An exposed β-strand poses a mixed chemical problem for a binder: its backbone needs hydrogen-bond partners, while the side chains around it range from oily to charged. The site considered here, on the leucine-responsive regulatory protein of Alphaproteobacteria, combines such a strand with neighbouring helices and loops. All structures and outcomes below are computed expectations rather than measurements, and real binding may differ.

Target sequence: MDRFDALILNALQDNARLTAEALSTTVGLSPDACRKRLAKLRASGIIEAEIAVLDPKSVDRGLLLIVEVSLQKERLSDIDAFKARMRAAPEVMQCYYVTGDADFVLILSAADMTDYEAFTRRHFFGDDNVLKFRSSAVMDRVKAGFALPVAPR

Starting minibinder, 71 residues: MGPLKLAERIKERFRKDPSGLGLLAAGIPGEFSESAIVKGDTYSVRVMVTMDENGELVPVLLRFTYERKKN

Modelled complex:
Amino acid sequence: MDRFDALILNALQDNARLTAEALSTTVGLSPDACRKRLAKLRASGIIEAEIAVLDPKSVDRGLLLIVEVSLQKERLSDIDAFKARMRAAPEVMQCYYVTGDADFVLILSAADMTDYEAFTRRHFFGDDNVLKFRSSAVMDRVKAGFALPVAPR
Amino acid sequence: MGPLKLAERIKERFRKDPSGLGLLAAGIPGEFSESAIVKGDTYSVRVMVTMDENGELVPVLLRFTYERKKN
């Protein structure tokens, strides 16, 4: 990872649709050099995904929640079962197995309180291994993204 | 027991004691909490209450907590 690759990766995290021509002015390389570096970076797997990020309200998912979940049984098979259930639930945007008081932290979307209550009935109350959960409504997404600051080696 | 039923209990408080309605009607939202224990399980909610254009109280979820009774 040299400084040019770091500049390219940082720029792509702001806008993955940047062309080699647009990058060349920011990075200080020719468009052809940027194009070659882009191809190598995409092939290497360092760029995990290029995805669209949607406005939740525009797709009727305007209730965002952060949910902490604690399980009763915490054997590896119990942990893996909960992971699998959360992976399969489209309402679950993110699921983290964490240290601390809770076992998992989830980021969820719902249309409203009624929709969220239905989700909790299906996935939390409907799971007898769920000991406790705490839901906090997101009042403002001050900063929500995937960006990582990339430094040159 | 869900966050909607607990939020309805908060709205019922204003029917018994309407002293806070003036602020809500003026557009100043209020924060309220309620809890219940059902068969040993604990439920609690915190909501922001606003008033809509029809004069109806609208609870907006802030937090909902459930804890199962430990055996």

In the starting model, the binder's third strand and the following loop pair with the target backbone between Leu131 and Ala137, while its first helix meets target Met113, Thr114 and Glu117. Each candidate is made from, and compared with, the current lead, initially the starting design. All substitutions are in the binder.

The first candidate carries p.Arg68Ile, in the loop after the third strand. Arg68 rests against target Asp128 and Leu131, hydrogen-bonds to the backbone of Val130 and pairs its own backbone with that of Leu131. With isoleucine introduced, the predicted verdict is severe impairment. No reliable bound arrangement emerges, plausibly because a short hydrocarbon side chain cannot replace arginine's polar reach.

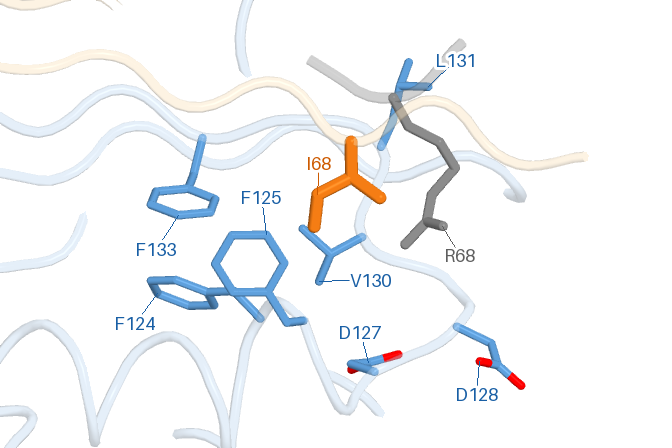
The p.Arg68Ile site, with the old side chain in gray, the new one in orange and target residues, including Asp128, Val130 and Leu131, in blue. The close-ups each come from a single predicted structure, whose polar contacts are dashed; some don't hold up in repeat predictions, and the text doesn't count them.

In p.Thr65Trp + p.Arg68Leu, the same arginine changes together with a third-strand threonine that grazes target Phe133 and Arg134. The modelled complex is greatly destabilized, and the binder cannot be placed with confidence. Losing the arginine may again be responsible, although the bulky tryptophan could contribute.

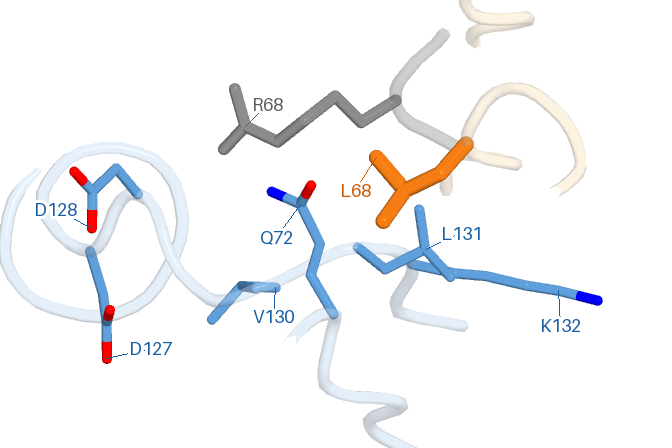
The p.Arg68Leu substitution, overlaid on the earlier design's pose near target Asp128, Val130 and Leu131.

The substitution p.Arg63Tyr replaces a third-strand arginine that lies against target Arg134, positive charge beside positive charge. It likely makes a far looser binder than the current lead. The model settles on no dependable pose, suggesting that any relief of repulsion is outweighed by the difficulty of accommodating a rigid ring.

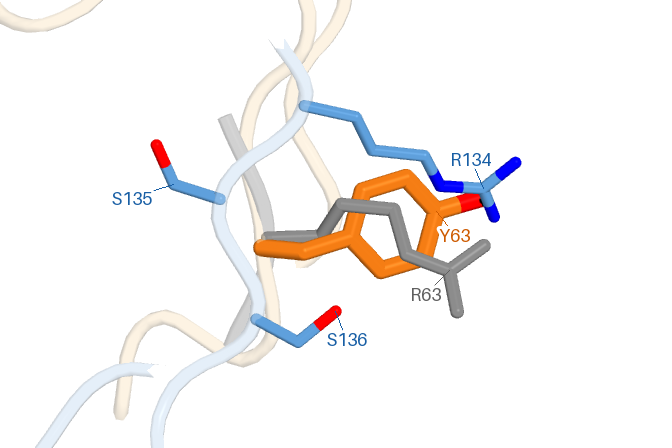
The p.Arg63Tyr substitution beside target Arg134, Ser135 and Ser136.

With p.Arg63Thr, the same neighbour of target Arg134 becomes a small, neutral residue. This candidate is flagged as probably tighter and becomes the current lead. Thr63 only brushes target Ser135 and Ser136, so the benefit presumably comes from removing the repulsion with a compact, β-branched residue well suited to a strand.

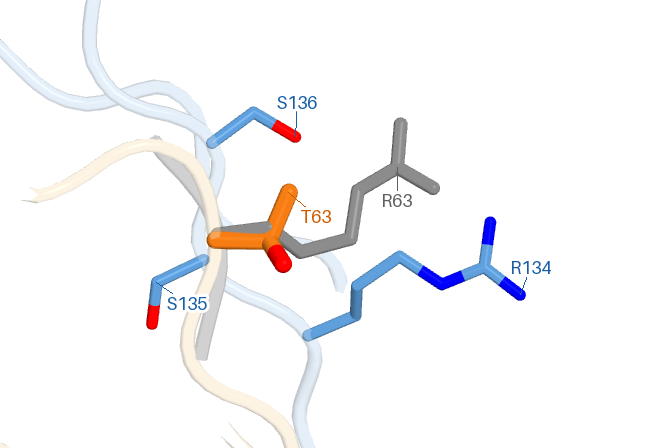
The p.Arg63Thr substitution beside target Arg134, Ser135 and Ser136.

The pair p.Gly2Thr + p.Met51Lys alters a loop glycine in marginal contact with target Glu117 and a second-strand methionine with no persistent target contact. The predicted grip loosens. Thr2 now lies against target Glu117 and Thr63 against target Ser136, but binder Phe64 loses an auxiliary hydrogen bond from its backbone to target Ser135, separate from the strand pairing. Lost glycine flexibility or an unfavourable lysine could each explain the decline.

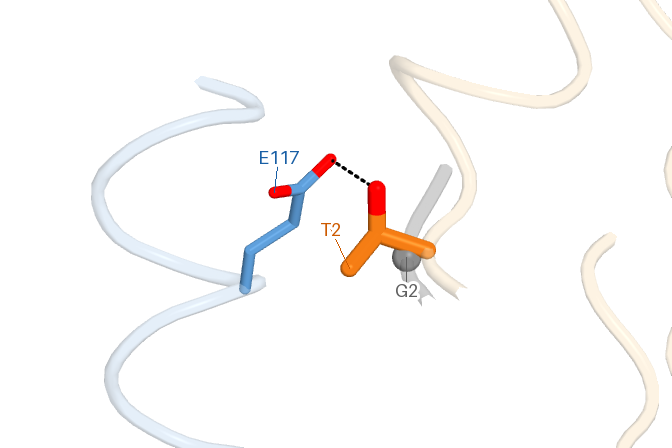
The p.Gly2Thr substitution near target Glu117.

At the binder's C-terminus, p.Asn71Thr changes a residue with no lasting hold on the target. Against the current lead, it roughly ties on predicted affinity and is not retained. Threonine finds no steady partner either, as might be expected at a free chain end.

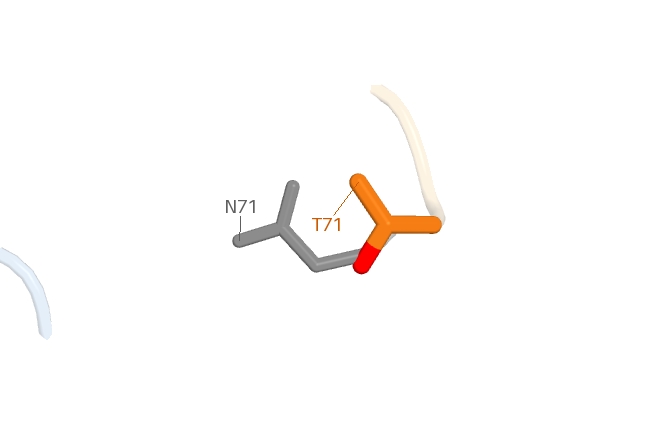
The p.Asn71Thr substitution, with no target residue near enough to draw.

The candidate p.Thr63Tyr + p.Phe64Met changes adjacent third-strand residues. Thr63 lightly touches target Ser135 and Ser136, while Phe64 nestles against target Phe125 and Phe133 and hydrogen-bonds through its backbone to Ser135. The computed verdict is a large impairment, with no trustworthy pose. Tyrosine at position 63 is already unfavourable alone, so the cost of exchanging the Phe64 ring for a flexible chain cannot be separated out.

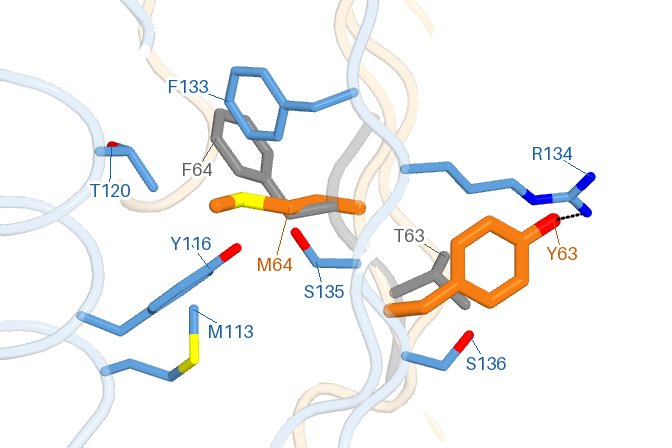
The p.Thr63Tyr + p.Phe64Met pair among target residues including Tyr116, Phe133, Arg134 and Ser135.

In p.Ala7Ser + p.Phe64Leu, a first-helix alanine that grazes target Met113 becomes polar, and the ring facing target Phe125 and Phe133 becomes aliphatic. When modelled, the complex is strongly destabilized and its geometry uncertain. Leucine may fill the aromatic patch poorly, and serine may suit neither the helix nor the nearby methionine; neither effect is isolated.

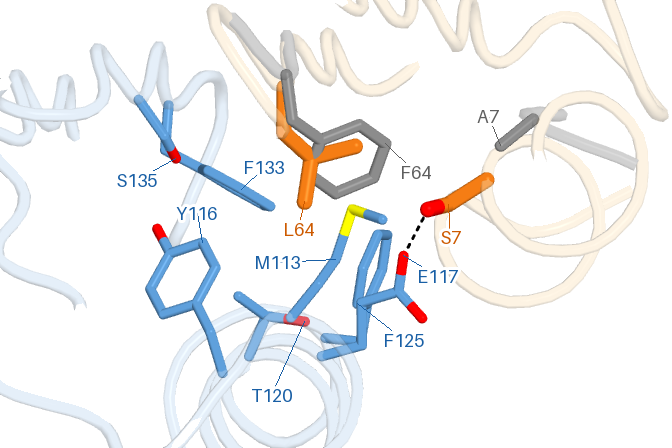
The p.Ala7Ser + p.Phe64Leu pair with target Met113, Tyr116, Phe125 and Phe133.

The substitution p.Ala7Val enlarges that same alanine at the edge of target Met113. It likely yields a tighter binder and is carried forward alongside Thr63. Val7 still makes only light contact with the methionine, so the contacts do not explain the gain, although extra nonpolar bulk may fill space at the interface rim.

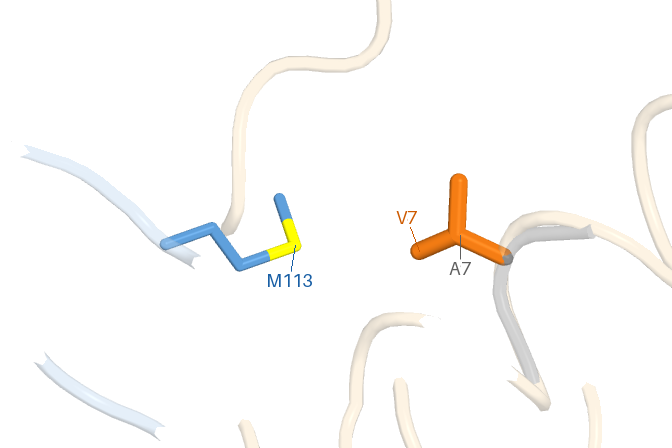
The p.Ala7Val substitution near target Met113.

On the third strand, p.Leu62Phe replaces a leucine that pairs its backbone with target Ala137 and leans on Met139. It is flagged as probably far looser than the current lead. Phe62 keeps the backbone bond but trades the methionine for target Leu63, Leu65, Met113, Tyr116 and Ala137. Binder Thr63 and Arg68 gain contacts with target Arg134 and Asp127, respectively. However, binder Pro3 leaves target Glu117, and Phe64 loses both target Phe125 and its auxiliary bond to Ser135. The larger ring appears to gain its neighbours by shifting the rest of the interface.

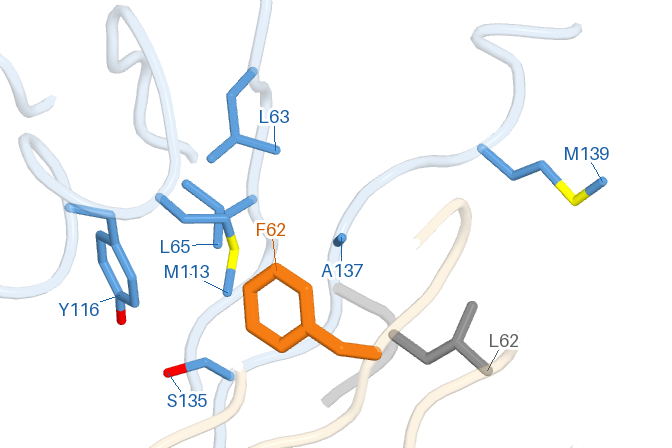
The p.Leu62Phe substitution amid target Leu63, Leu65, Met113, Tyr116, Ala137 and Met139.

The pair p.Leu4Met + p.Tyr66Arg involves both the first helix and the third strand. Leu4 contacts target Met113, Thr114 and Glu117, while Tyr66 lies against target Phe125 and Phe133 and pairs with the latter's backbone. The expected grip loosens greatly, leaving no well-defined complex. Placing a charge against two phenylalanines is a plausible cause, though the Leu4 substitution may share the blame.

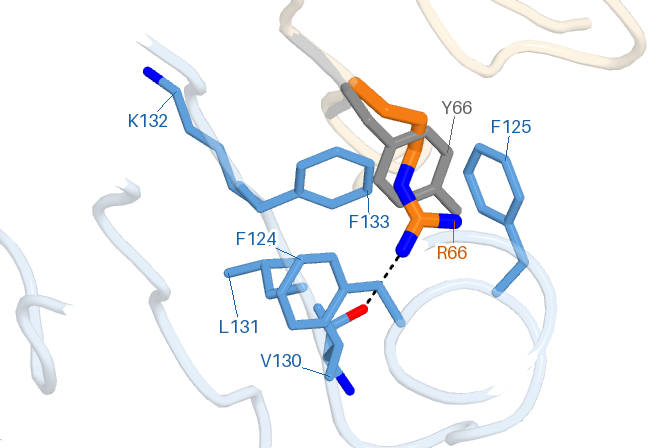
The p.Tyr66Arg substitution near target Phe124, Phe125 and Phe133.

With p.Leu62Ser, the leucine beside target Ala137 and Met139 becomes small and polar. This candidate loses heavily on predicted affinity and has no convincing pose. Taken with the phenylalanine result, this suggests that position 62 needs a nonpolar side chain of intermediate size.

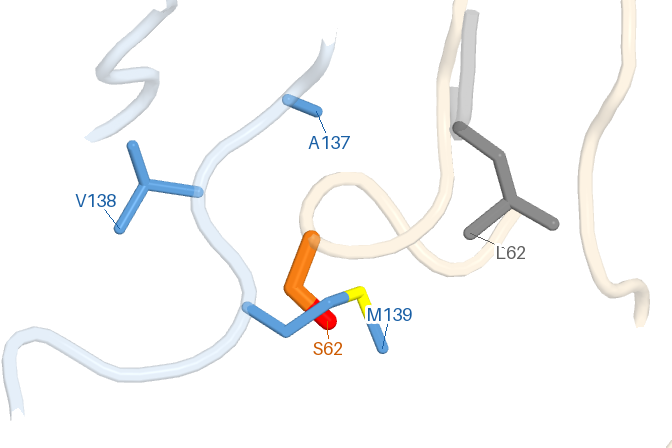
The p.Leu62Ser substitution, overlaid on the earlier design's pose beside target Ala137, Val138 and Met139.

Early in the third strand, p.Pro59Ala + p.Val60Gln changes a proline that skims target Met113 and a valine with no steady target partner. The predicted verdict is improvement, and both substitutions join the current lead. Ala59 and Gln60 each touch the methionine only faintly. Replacing proline restores a backbone NH and may regularize the strand, but the credit cannot be assigned to either substitution.

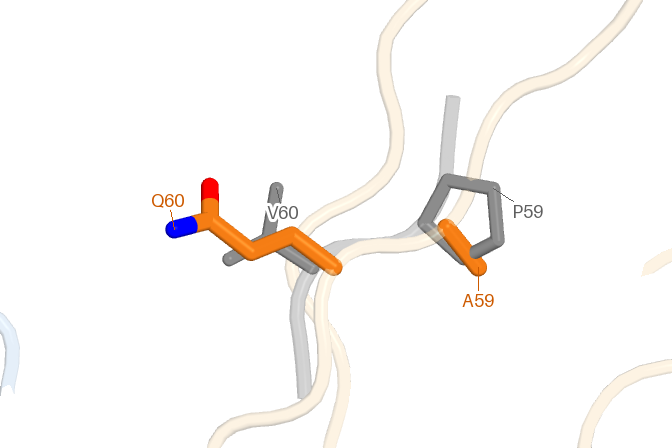
The p.Pro59Ala + p.Val60Gln pair, with no target residue near enough to draw.

The candidate p.Gly20Gln + p.Val45Ile alters the second helix and second strand, at positions lacking consistent target contact. The modelled complex is stabilized, and this becomes the current lead. Gln20 stays clear of the target, while Ile45 just reaches target Met113. Binder Pro3 and Leu61 gain contact with target Tyr116, and Leu62 settles back against target Met139, although Phe64 loses its auxiliary bond. Glutamine may steady the helix and isoleucine may improve packing, but their contributions are unresolved.

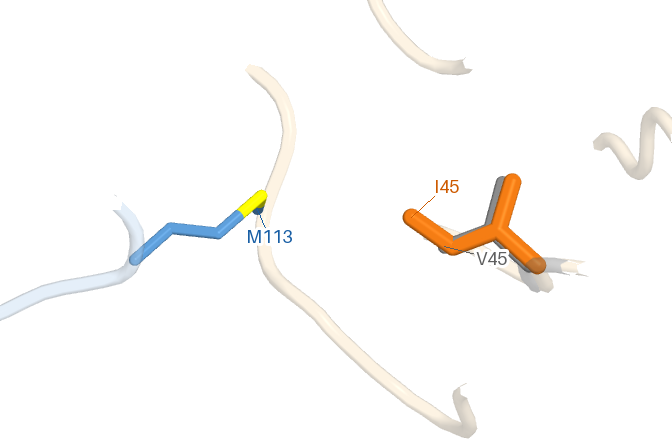
The p.Val45Ile substitution near target Met113.

The pair p.Thr65Glu + p.Glu67Arg redistributes charge along the third strand, where Thr65 grazes target Phe133 and Arg134, and Glu67 meets target Lys132. The binder is likely neither tighter nor looser, and the current lead stands. Glu65 contacts target Arg134 while Arg67 stays beside target Lys132, so a favourable charge pairing may be offset by an unfavourable one.

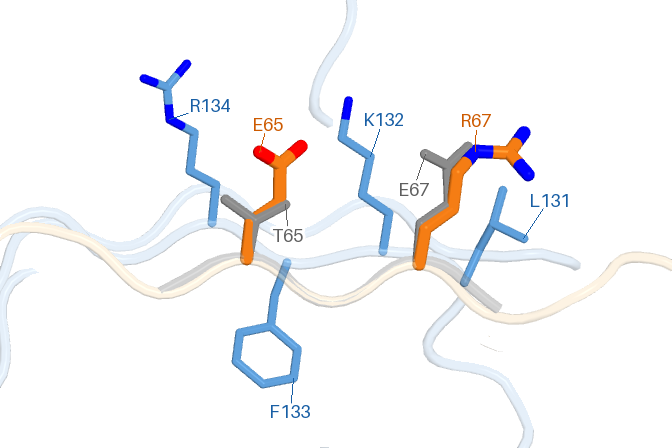
The p.Thr65Glu + p.Glu67Arg pair opposite target Lys132, Phe133 and Arg134.

On the second strand, p.Tyr43Val replaces a tyrosine that rests on target Phe125. It is flagged as probably looser. Val43 has no sustained target contact, and the contacts of binder Pro3 and Leu61 with target Tyr116, and of Leu62 with target Met139, disappear. Hydrogen bonds gained from binder Phe64 to target Ser135 and from Arg68 to target Asp127 apparently cannot compensate for the missing ring.

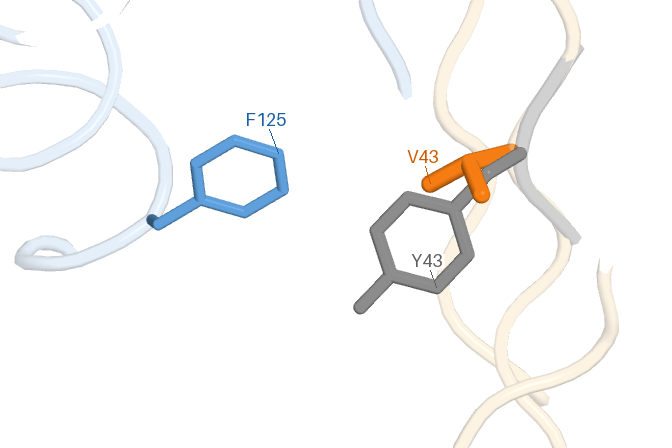
The p.Tyr43Val substitution near target Phe125.

The substitution p.Gln60Glu puts a negative charge on a third-strand residue that only skirts target Met113. The predicted grip is essentially unchanged, and glutamine is kept. Glu60 makes the same glancing contact, while binder Leu62 slips off target Met139. This peripheral position seems to tolerate either amide or acid.

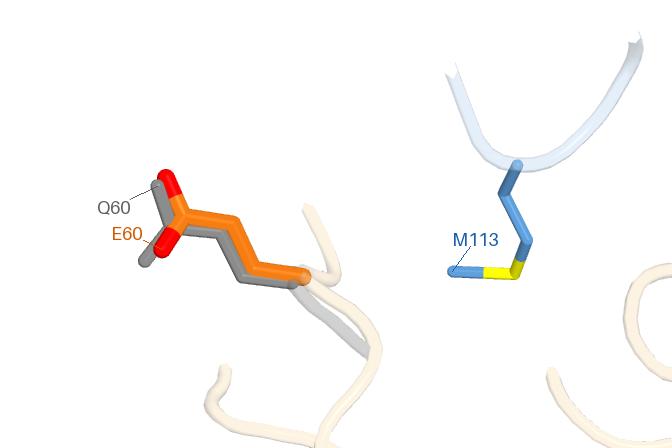
The p.Gln60Glu substitution near target Met113.

With p.Tyr43Thr, the ring against target Phe125 gives way to a short polar side chain. Against the current lead, this candidate loses on predicted affinity. Thr43 makes no stable target contact, and the same contacts with target Tyr116 and Met139 vanish as with valine, although binder Phe64 regains its auxiliary bond and Lys70 meets target Leu131. Since both small replacements fall short, tyrosine's reach and aromatic surface probably matter most.

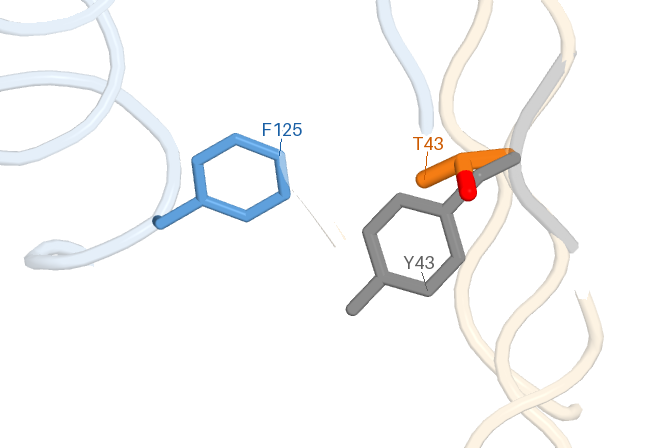
The p.Tyr43Thr substitution near target Phe125.

The best design overall carries p.Ala7Val + p.Gly20Gln + p.Val45Ile + p.Pro59Ala + p.Val60Gln + p.Arg63Thr. It is predicted to bind far better than the start, with a confidently modelled interface.

Final sequence: MGPLKLVERIKERFRKDPSQLGLLAAGIPGEFSESAIVKGDTYSIRVMVTMDENGELVAQLLTFTYERKKN

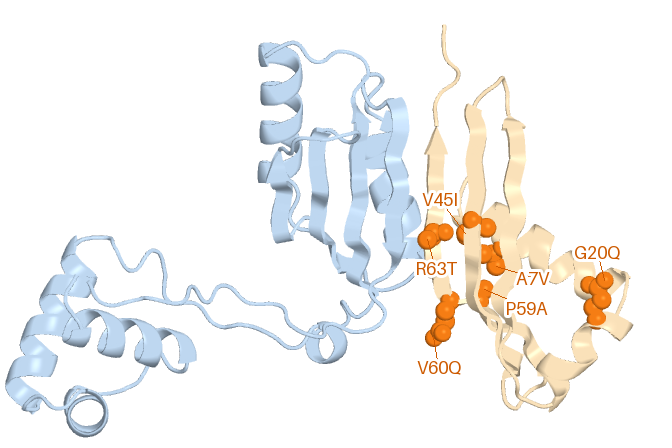
The final complex, with the target in pale blue, the binder in pale orange and side chains that differ from the start as orange spheres.

The predictions favour a binder whose backbone at positions 62, 64, 66 and 68 pairs with target Ala137, Ser135, Phe133 and Leu131, respectively. Beside this ladder, binder Tyr43, Phe64 and Tyr66 supply aromatic rings for the patch formed by target Tyr116, Phe125 and Phe133. Position 62 is best served by leucine against target Met139, position 63 by a small neutral residue such as threonine, and position 68 by arginine reaching the backbone of target Val130. Nonpolar binder residues Pro3, Leu4, Val7 and Leu61 cover the target helix from Met113 to Glu117. Binder Gln20 with Ile45, and Ala59 with Gln60, are supported only as pairs.

The same predictions argue against a positive charge or a bulky ring at binder position 63, an aromatic or small polar residue at 62, short side chains at 43 and aliphatic ones at 68. Removing the rings at 64 or 66 also looks risky, though that evidence comes from combined substitutions. Additional contacts appear to be worth little when they displace the existing aromatic packing.